User: How can a nanobody grip a surface where small nonpolar patches lie among charged side chains and exposed backbone? My target is a plasmid-related protein from Pseudomonadota.

Target: METSATEKWLADKFKSPLLRMADLAEVLYRSEDGLRVSLYRDCELSQRLNAARVKIGRRVYFRIQDVARILDEGVQ

Starting nanobody: QLQLVESGGGLVQAGGSLRLSCTASGSDYDMGWFRQGPGKEREFVAYIFLSNGRLYYADSVKGRFTISRDNAKNTLYLQMNSLKSEDTAVYYCAAISASNPNEFVWGKGTRVTVSS

Predicted complex (target, then binder):
């Protein structure tokens, strides 16, 4: 499977397979606190982002392949 | 359930090399290496998206470490060259699957100690 242009852009910008909460907030043009609140909304975007959410220890990350897919497919 | 078994850790002098291996009991997972030094949080070291082969390295290891995978053996490797004392840590293999996409499956870790 080919790497999407969005995935390539995220990878080049953040140089990580995982986005921190702050990184995802930057991508979505939100503050980190604003993103945290958005993740509790009952909507398709929050559901898809929460499905891409991964914890490592106490920290929360988001897989860039999943985030790229969400951005490319849009929200229904 | 996916199982991960790491090997290859040990004691090595600074400037030396080690090769870590991680054998997965399944296939078609994204995999990577993380490490945790004393009193520190577990941190990303190297990662490969198996669907497209894209590789990622932490800045601290770039140019010295090489991640690779033998798909026929479901084995992930980390070649560590020019080791520094700062590389001393427990190294963990991690994988994530479609059946449990919110959580990495972790190996038990293999210890790498780099002495001066």
């Amino acid at each position: 499977m080919e790497t999407s242009a969005t995935e390539k852009w995220l990878a080049d910008k953040f140089k990580s397979p995982l986005l921190r909460m702050a990184d995802l907030a930057e991508v979505l043009y939100r503050s980190e606190d604003g993103l945290r609140v958005s993740l509790y909304r009952d909507c398709e975007l929050s559901q898809r982002l929460n499905a891409a959410r991964v914890k490592i220890g106490r920290r929360v990350y988001f897989r860039i392949q999943d985030v790229a897919r969400i951005l490319d497919e849009g929200v229904q | 359930q996916l199982q991960l078994v790491e090997s290859g850790g040990g004691l090595v002098q600074a400037g030396g090399s080690l090769r870590l291996s991680c054998t997965a009991s399944g296939s078609d997972y994204d995999m990577g290496w993380f490490r945790q030094g004393p009193g520190k949080e577990r941190e990303f070291v190297a990662y490969i998206f198996l669907s497209n082969g894209r590789l990622y390295y932490a800045d601290s290891v770039k140019g010295r470490f090489t991640i690779s995978r033998d798909n026929a053996k479901n084995t992930l490797y980390l070649q560590m060259n020019s080791l520094k004392s700062e590389d001393t840590a427990v190294y963990y293999c991690a994988a994530i699957s479609a059946s449990n996409p919110n959580e990495f499956v972790w190996g038990k870790g293999t210890r790498v100690t780099v002495s001066s």

Advisor: It has to cover the nonpolar patches while giving buried polar groups partners to replace water. All structures and outcomes here are computed predictions, so real binding may differ. Numbering runs sequentially along each chain, without an antibody scheme. Every substitution is in the binder, and each variant is built from and compared with the incumbent, the best design so far.

User: Is Y56L+N102W bad news for binding?

Advisor: Yes, predicted binding is far worse. In the incumbent, binder Y56 rests against target A11, S16, P17 and I64, while binder N102 hydrogen-bonds to the target backbone at N50, A51 and R53. The variant has no reliable pose, and neither substitution can be blamed alone.

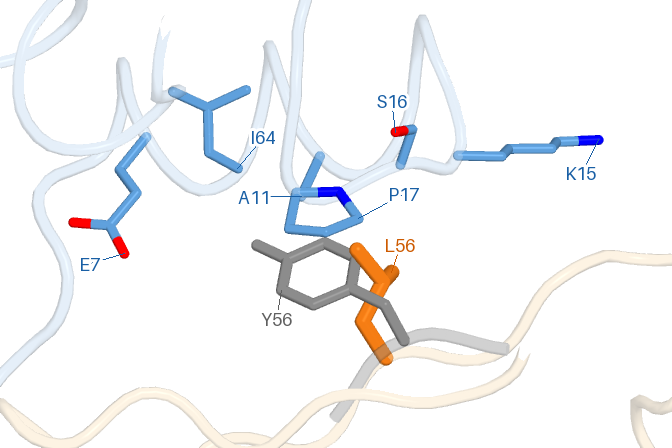
Y56L near target A11, P17 and I64, with the old side chain gray, the new one orange and target residues blue. Each close-up shows one of several predicted models, with close polar atoms joined by dashes; the text follows the consensus of the predictions, so the two can differ.

User: Is D30W+Y47I likely to gain or lose affinity?

Advisor: Likely to lose a great deal. Binder D30 forms a salt bridge with target R63, and binder Y47 lies against target P17. Removing the charge and the tyrosine ring may undermine both contacts, though the variant's placement is uncertain.

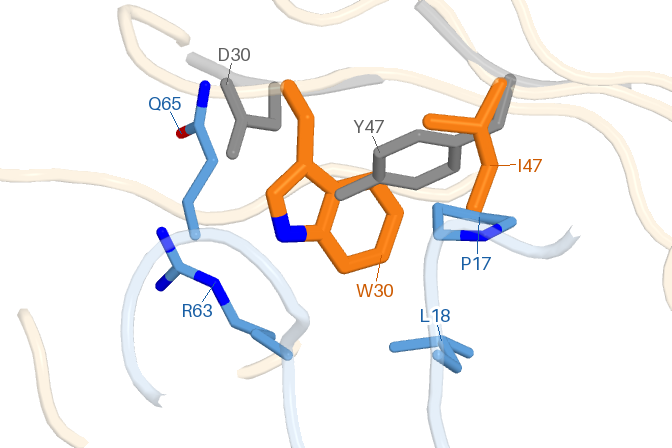
D30W+Y47I overlaid on the incumbent's pose, near target P17 and R63.

User: I only have budget for variants that improve binding. Does Y56V qualify?

Advisor: It doesn't; predicted binding is about flat. Valine touches target K15 and S16, giving up A11, P17 and I64. Shifts elsewhere may compensate: binder F44 reaches target S16, binder R54 reaches target K8, and binder D30 replaces S51 in bonding to target Q65. The incumbent stays.

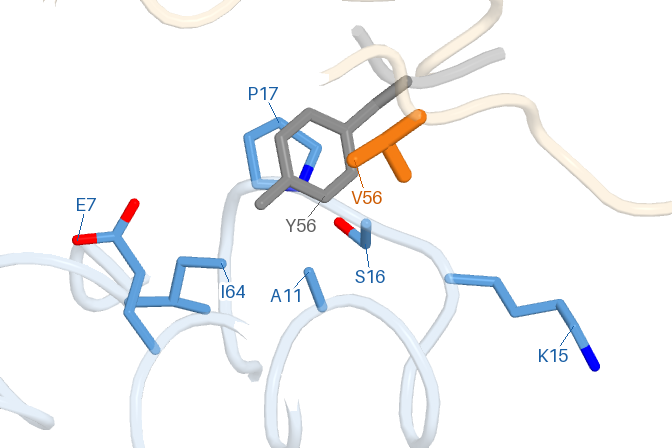
Y56V near target K15, S16 and P17.

User: So if I introduce N52L+F104Y, does binding go down?

Advisor: Yes, it is predicted to drop steeply, with no dependable pose. Leucine cannot make binder N52's hydrogen bonds to target T3 and E7. Tyrosine adds a hydroxyl where binder F104 meets nonpolar target L18, V54 and I56. Either could be costly.

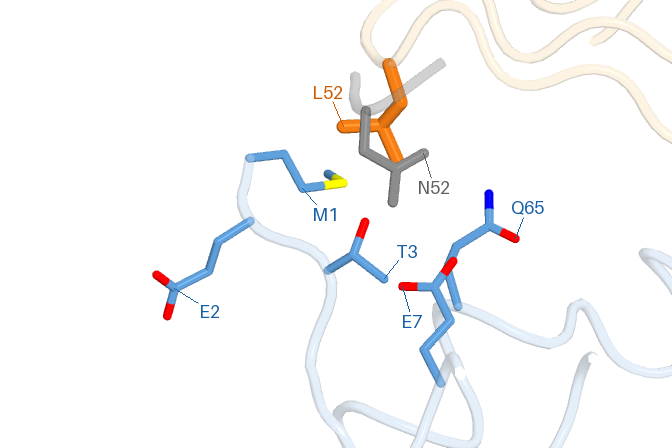
N52L near target T3 and E7.

User: True or false: Y47A+F104R would outperform the incumbent.

Advisor: False, it is expected to underperform. Alanine removes the ring on target P17, and arginine brings charge to the target's L18, V54 and I56 patch. Both plausibly weaken packing, but the new contacts are unresolved.

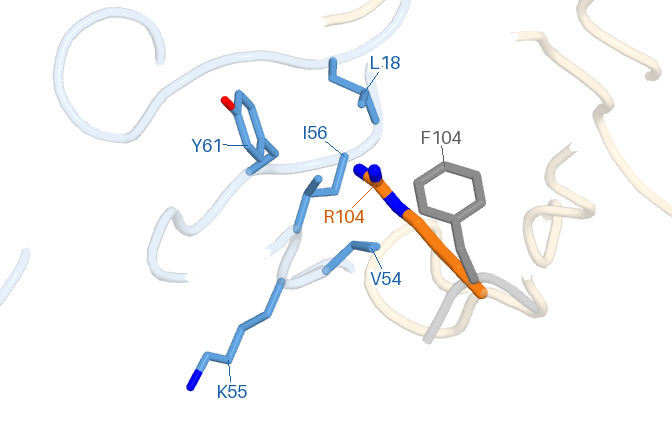
F104R overlaid on the incumbent's pose, near target L18, V54 and I56.

User: Does N52Y disrupt association with the target?

Advisor: Yes, modelled association is severely disrupted. No trustworthy pose emerges, but a bulky ring may not fit where the small amide bonds to target T3 and E7.

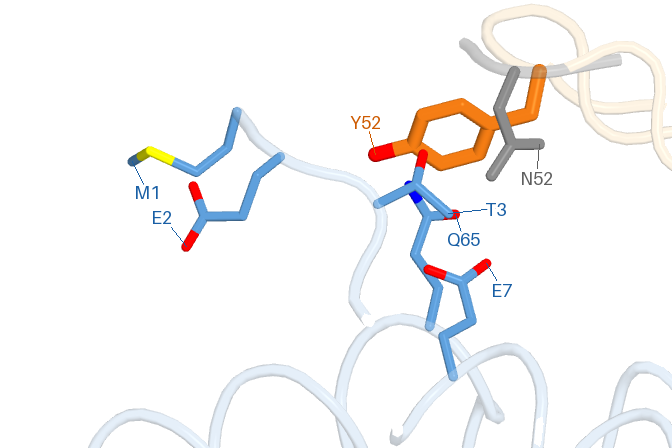
N52Y near target M1, T3 and E7.

User: Is Y47R+R54F bad news?

Advisor: Yes, predicted binding is much weaker. Arginine puts charge beside target P17, while phenylalanine cannot keep the salt bridge from binder R54 to target D12. Without a settled pose, their shares of the loss are unknown.

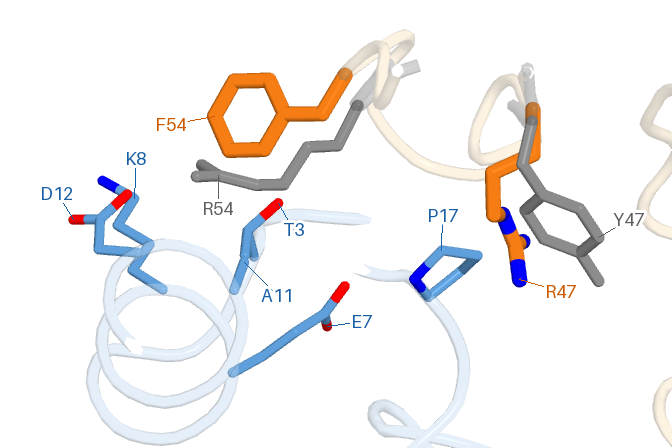
Y47R+R54F overlaid on the incumbent's pose, near target A11, D12 and P17.

User: Assess whether N102L gains or loses affinity.

Advisor: It likely loses heavily, and cannot be placed reliably. Leucine is about asparagine's size, but its side chain cannot hydrogen-bond to the target backbone at N50, A51 and R53. That suggests the amide is an anchor.

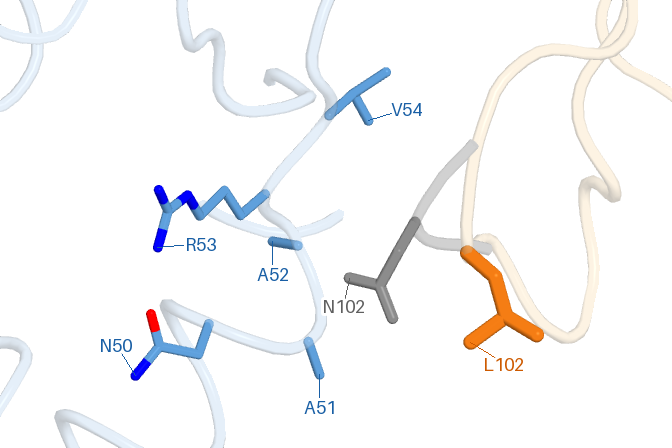
N102L overlaid on the incumbent's pose, near target N50, A51 and R53.

User: Does R54Q+Y56F qualify for my budget?

Advisor: It qualifies; predicted binding goes up, making this the incumbent. Binder Q54 gives up the salt bridge to target D12 and only grazes target T3, E7 and A11. Binder F56 keeps tyrosine's packing partners, while binder I96 loses contact with target R63. These contacts don't explain the gain.

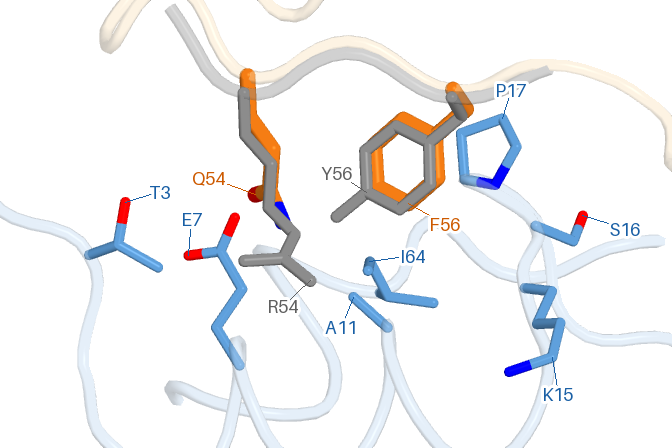
R54Q+Y56F near target E7, A11, P17 and I64.

User: If I introduce Q54V+F56S, does binding go down?

Advisor: Yes, it falls sharply in the prediction, leaving the pose uncertain. Small, polar serine probably covers target A11, S16, P17 and I64 poorly. However, valine was tolerated at binder position 56, so ring loss may not be the whole explanation, and Q54V may contribute.

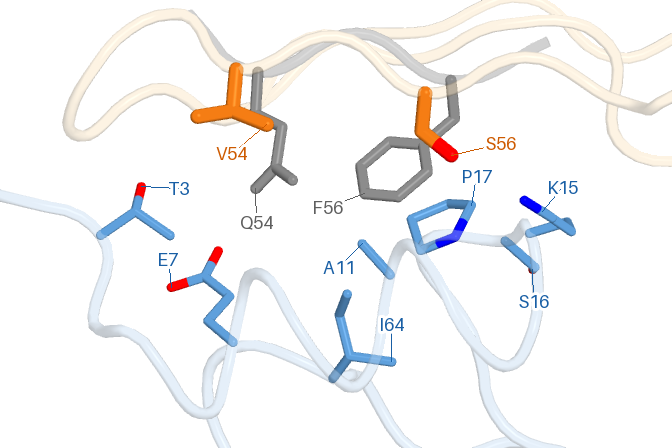
Q54V+F56S near target A11, S16, P17 and I64.

User: True or false: N52Q would beat the incumbent.

Advisor: False, it is predicted to bind less well. The longer amide bonds to the backbone of target M1 instead of target T3 and E7, suggesting that reach matters. Target Q65 also switches its hydrogen bond from binder S51 to binder D30.

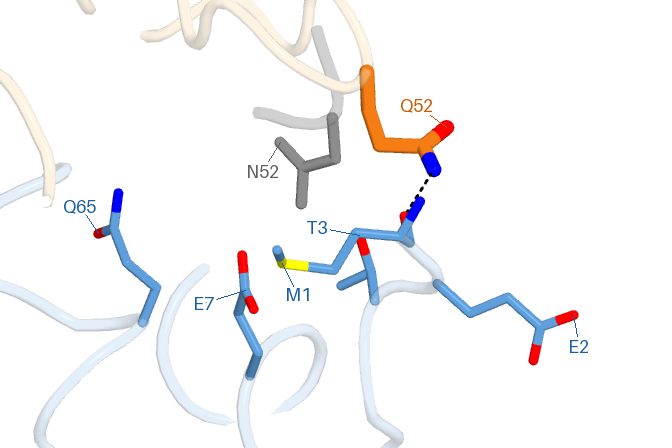
N52Q near target M1, T3, E7 and Q65.

User: Does D28T+N52T disrupt association?

Advisor: No, modelled association improves, and both substitutions join the incumbent. Binder position 28 has no consistent target contact before or after. Binder T52 still touches target M1 but lacks the hydrogen bonds to target T3 and E7. The contacts leave the gain unexplained, and neither substitution earns sole credit.

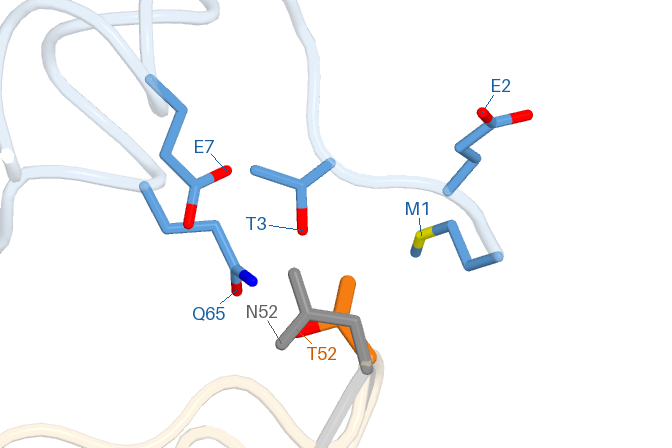
N52T near target M1, T3 and E7.

User: Is Y47F+F49E bad news for binding?

Advisor: Yes, computed binding is far worse. Binder F47 still meets target P17. Binder F49 covers target P17, R63, I64 and Q65, whereas glutamate keeps only Q65 and sits near negatively charged target E7. Lost packing and repulsion are plausible causes, although F49E is not isolated.

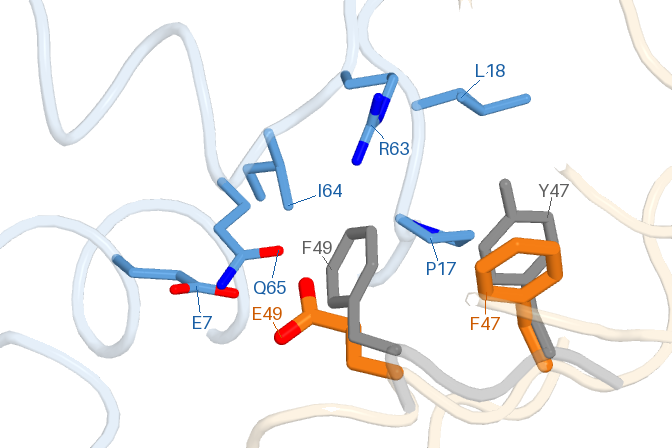
Y47F+F49E near target E7, P17 and Q65.

User: Would Y47R+F49L gain or lose affinity?

Advisor: It is likely to lose substantially. Both substitutions remove rings from target P17, and flat aromatic faces generally suit proline. That explanation is tentative, since the variant has no clear pose.

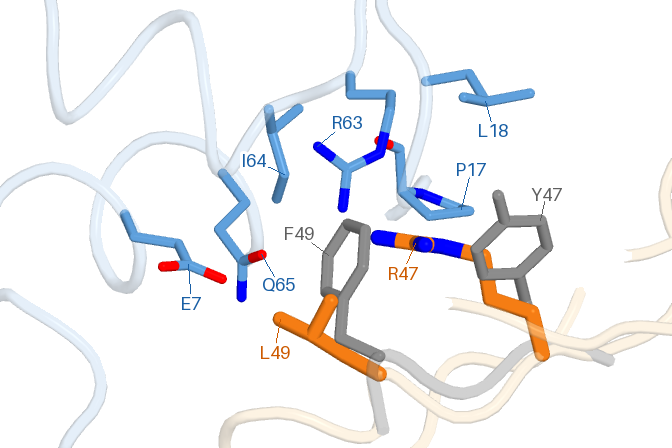
Y47R+F49L overlaid on the incumbent's pose, near target P17 and I64.

User: Does S51P earn a place in my budget?

Advisor: It doesn't; predicted binding falls a long way. Proline loses serine's hydrogen bond to target Q65, which binder T52 picks up. Farther away, binder F34, E41 and N102 lose contacts with target I56, R59 and N50, respectively. Despite some new hydrogen bonds, proline's rigid backbone may shift the whole interface unfavorably.

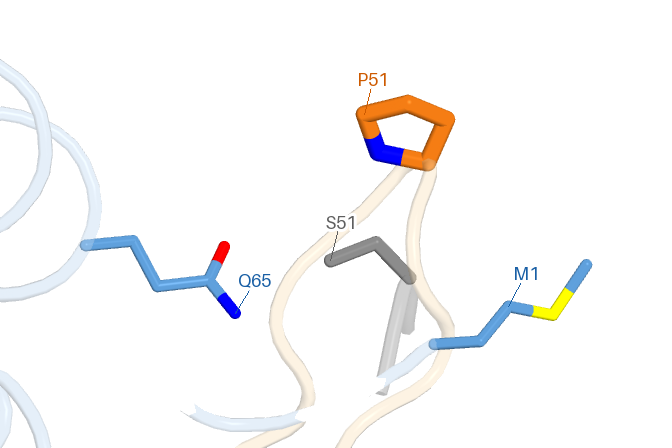
S51P near target M1 and Q65.

User: So with Y47L+N102V, does binding go down?

Advisor: Yes, a large drop is expected, with no credible pose. Leucine replaces a ring on target P17, and valine lacks the amide that bonds to the target backbone. This fits the N102L result, though Y47L may also contribute.

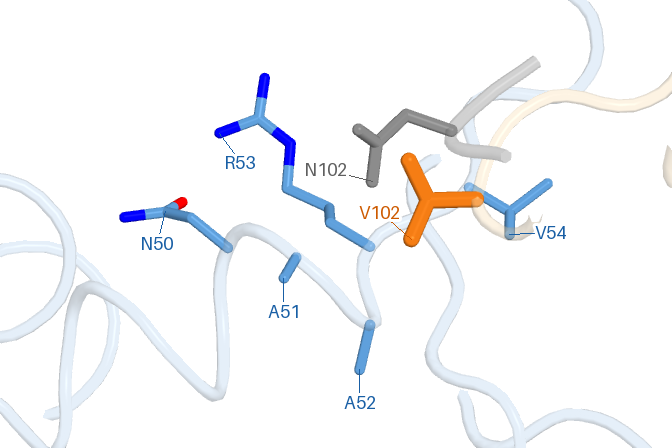
N102V near target N50, A51 and R53.

User: True or false: F56Y would outperform the incumbent.

Advisor: True, it is predicted to bind better and becomes the incumbent. Tyrosine hydrogen-bonds to target E7 and lies against target E7, A11 and I64, leaving S16 and P17. Binder F49 also gains contact with target E7, and binder Q54 bonds to target T3. These additions may explain the gain. The starting Y56 lacks that hydrogen bond, so its value seems to depend on its neighbors.

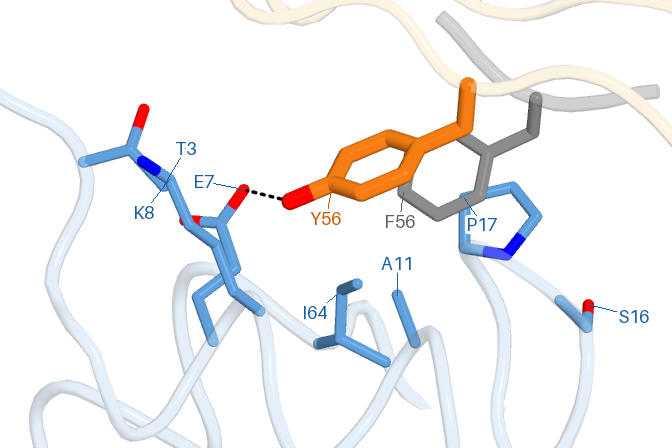
F56Y near target T3, E7, A11 and I64.

User: Which design is best overall?

Advisor: The one carrying D28T+N52T+R54Q, with position 56 back at tyrosine. Its predicted binding is far better than the start's, and its interface is modelled with confidence.

Final nanobody: QLQLVESGGGLVQAGGSLRLSCTASGSTYDMGWFRQGPGKEREFVAYIFLSTGQLYYADSVKGRFTISRDNAKNTLYLQMNSLKSEDTAVYYCAAISASNPNEFVWGKGTRVTVSS

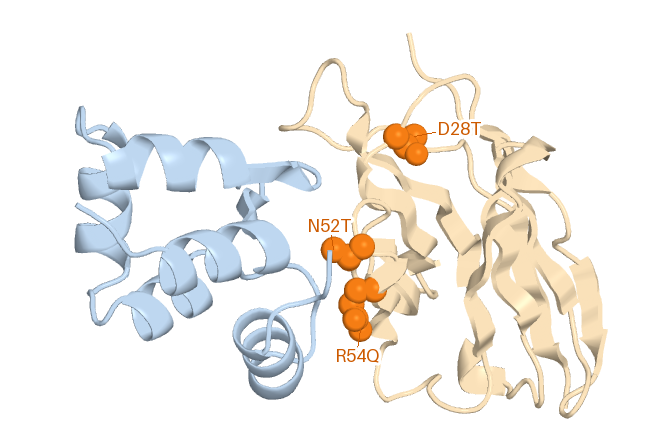
The final complex, with the target pale blue, the binder pale orange and side chains that differ from the start as orange spheres.

User: What does this target want from a binder?

Advisor: The predictions favor aromatic cover over two nonpolar patches: binder F44, Y47 and F49 around target P17, and binder F34, F104 and W106 across target L18, V54 and I56. Binder D30, E41 and D59 add salt bridges to target R63, R59 and K15, respectively. Support for these comes from modelled contacts and, for some, paired substitutions.

Single substitutions give firmer support to binder N102's amide against the target backbone and binder S51 beside target Q65. Binder position 52 appears to prefer a small polar side chain such as threonine. Position 56 tolerates valine in the starting design, but alongside binder T52 and Q54, a tyrosine reaching target E7 is favored over phenylalanine.

In the binder, the predictions argue against longer or bulky side chains at 52, proline at 51 and nonpolar replacements at 102. Less certainly, they also disfavor charge at 47, 49 or 104.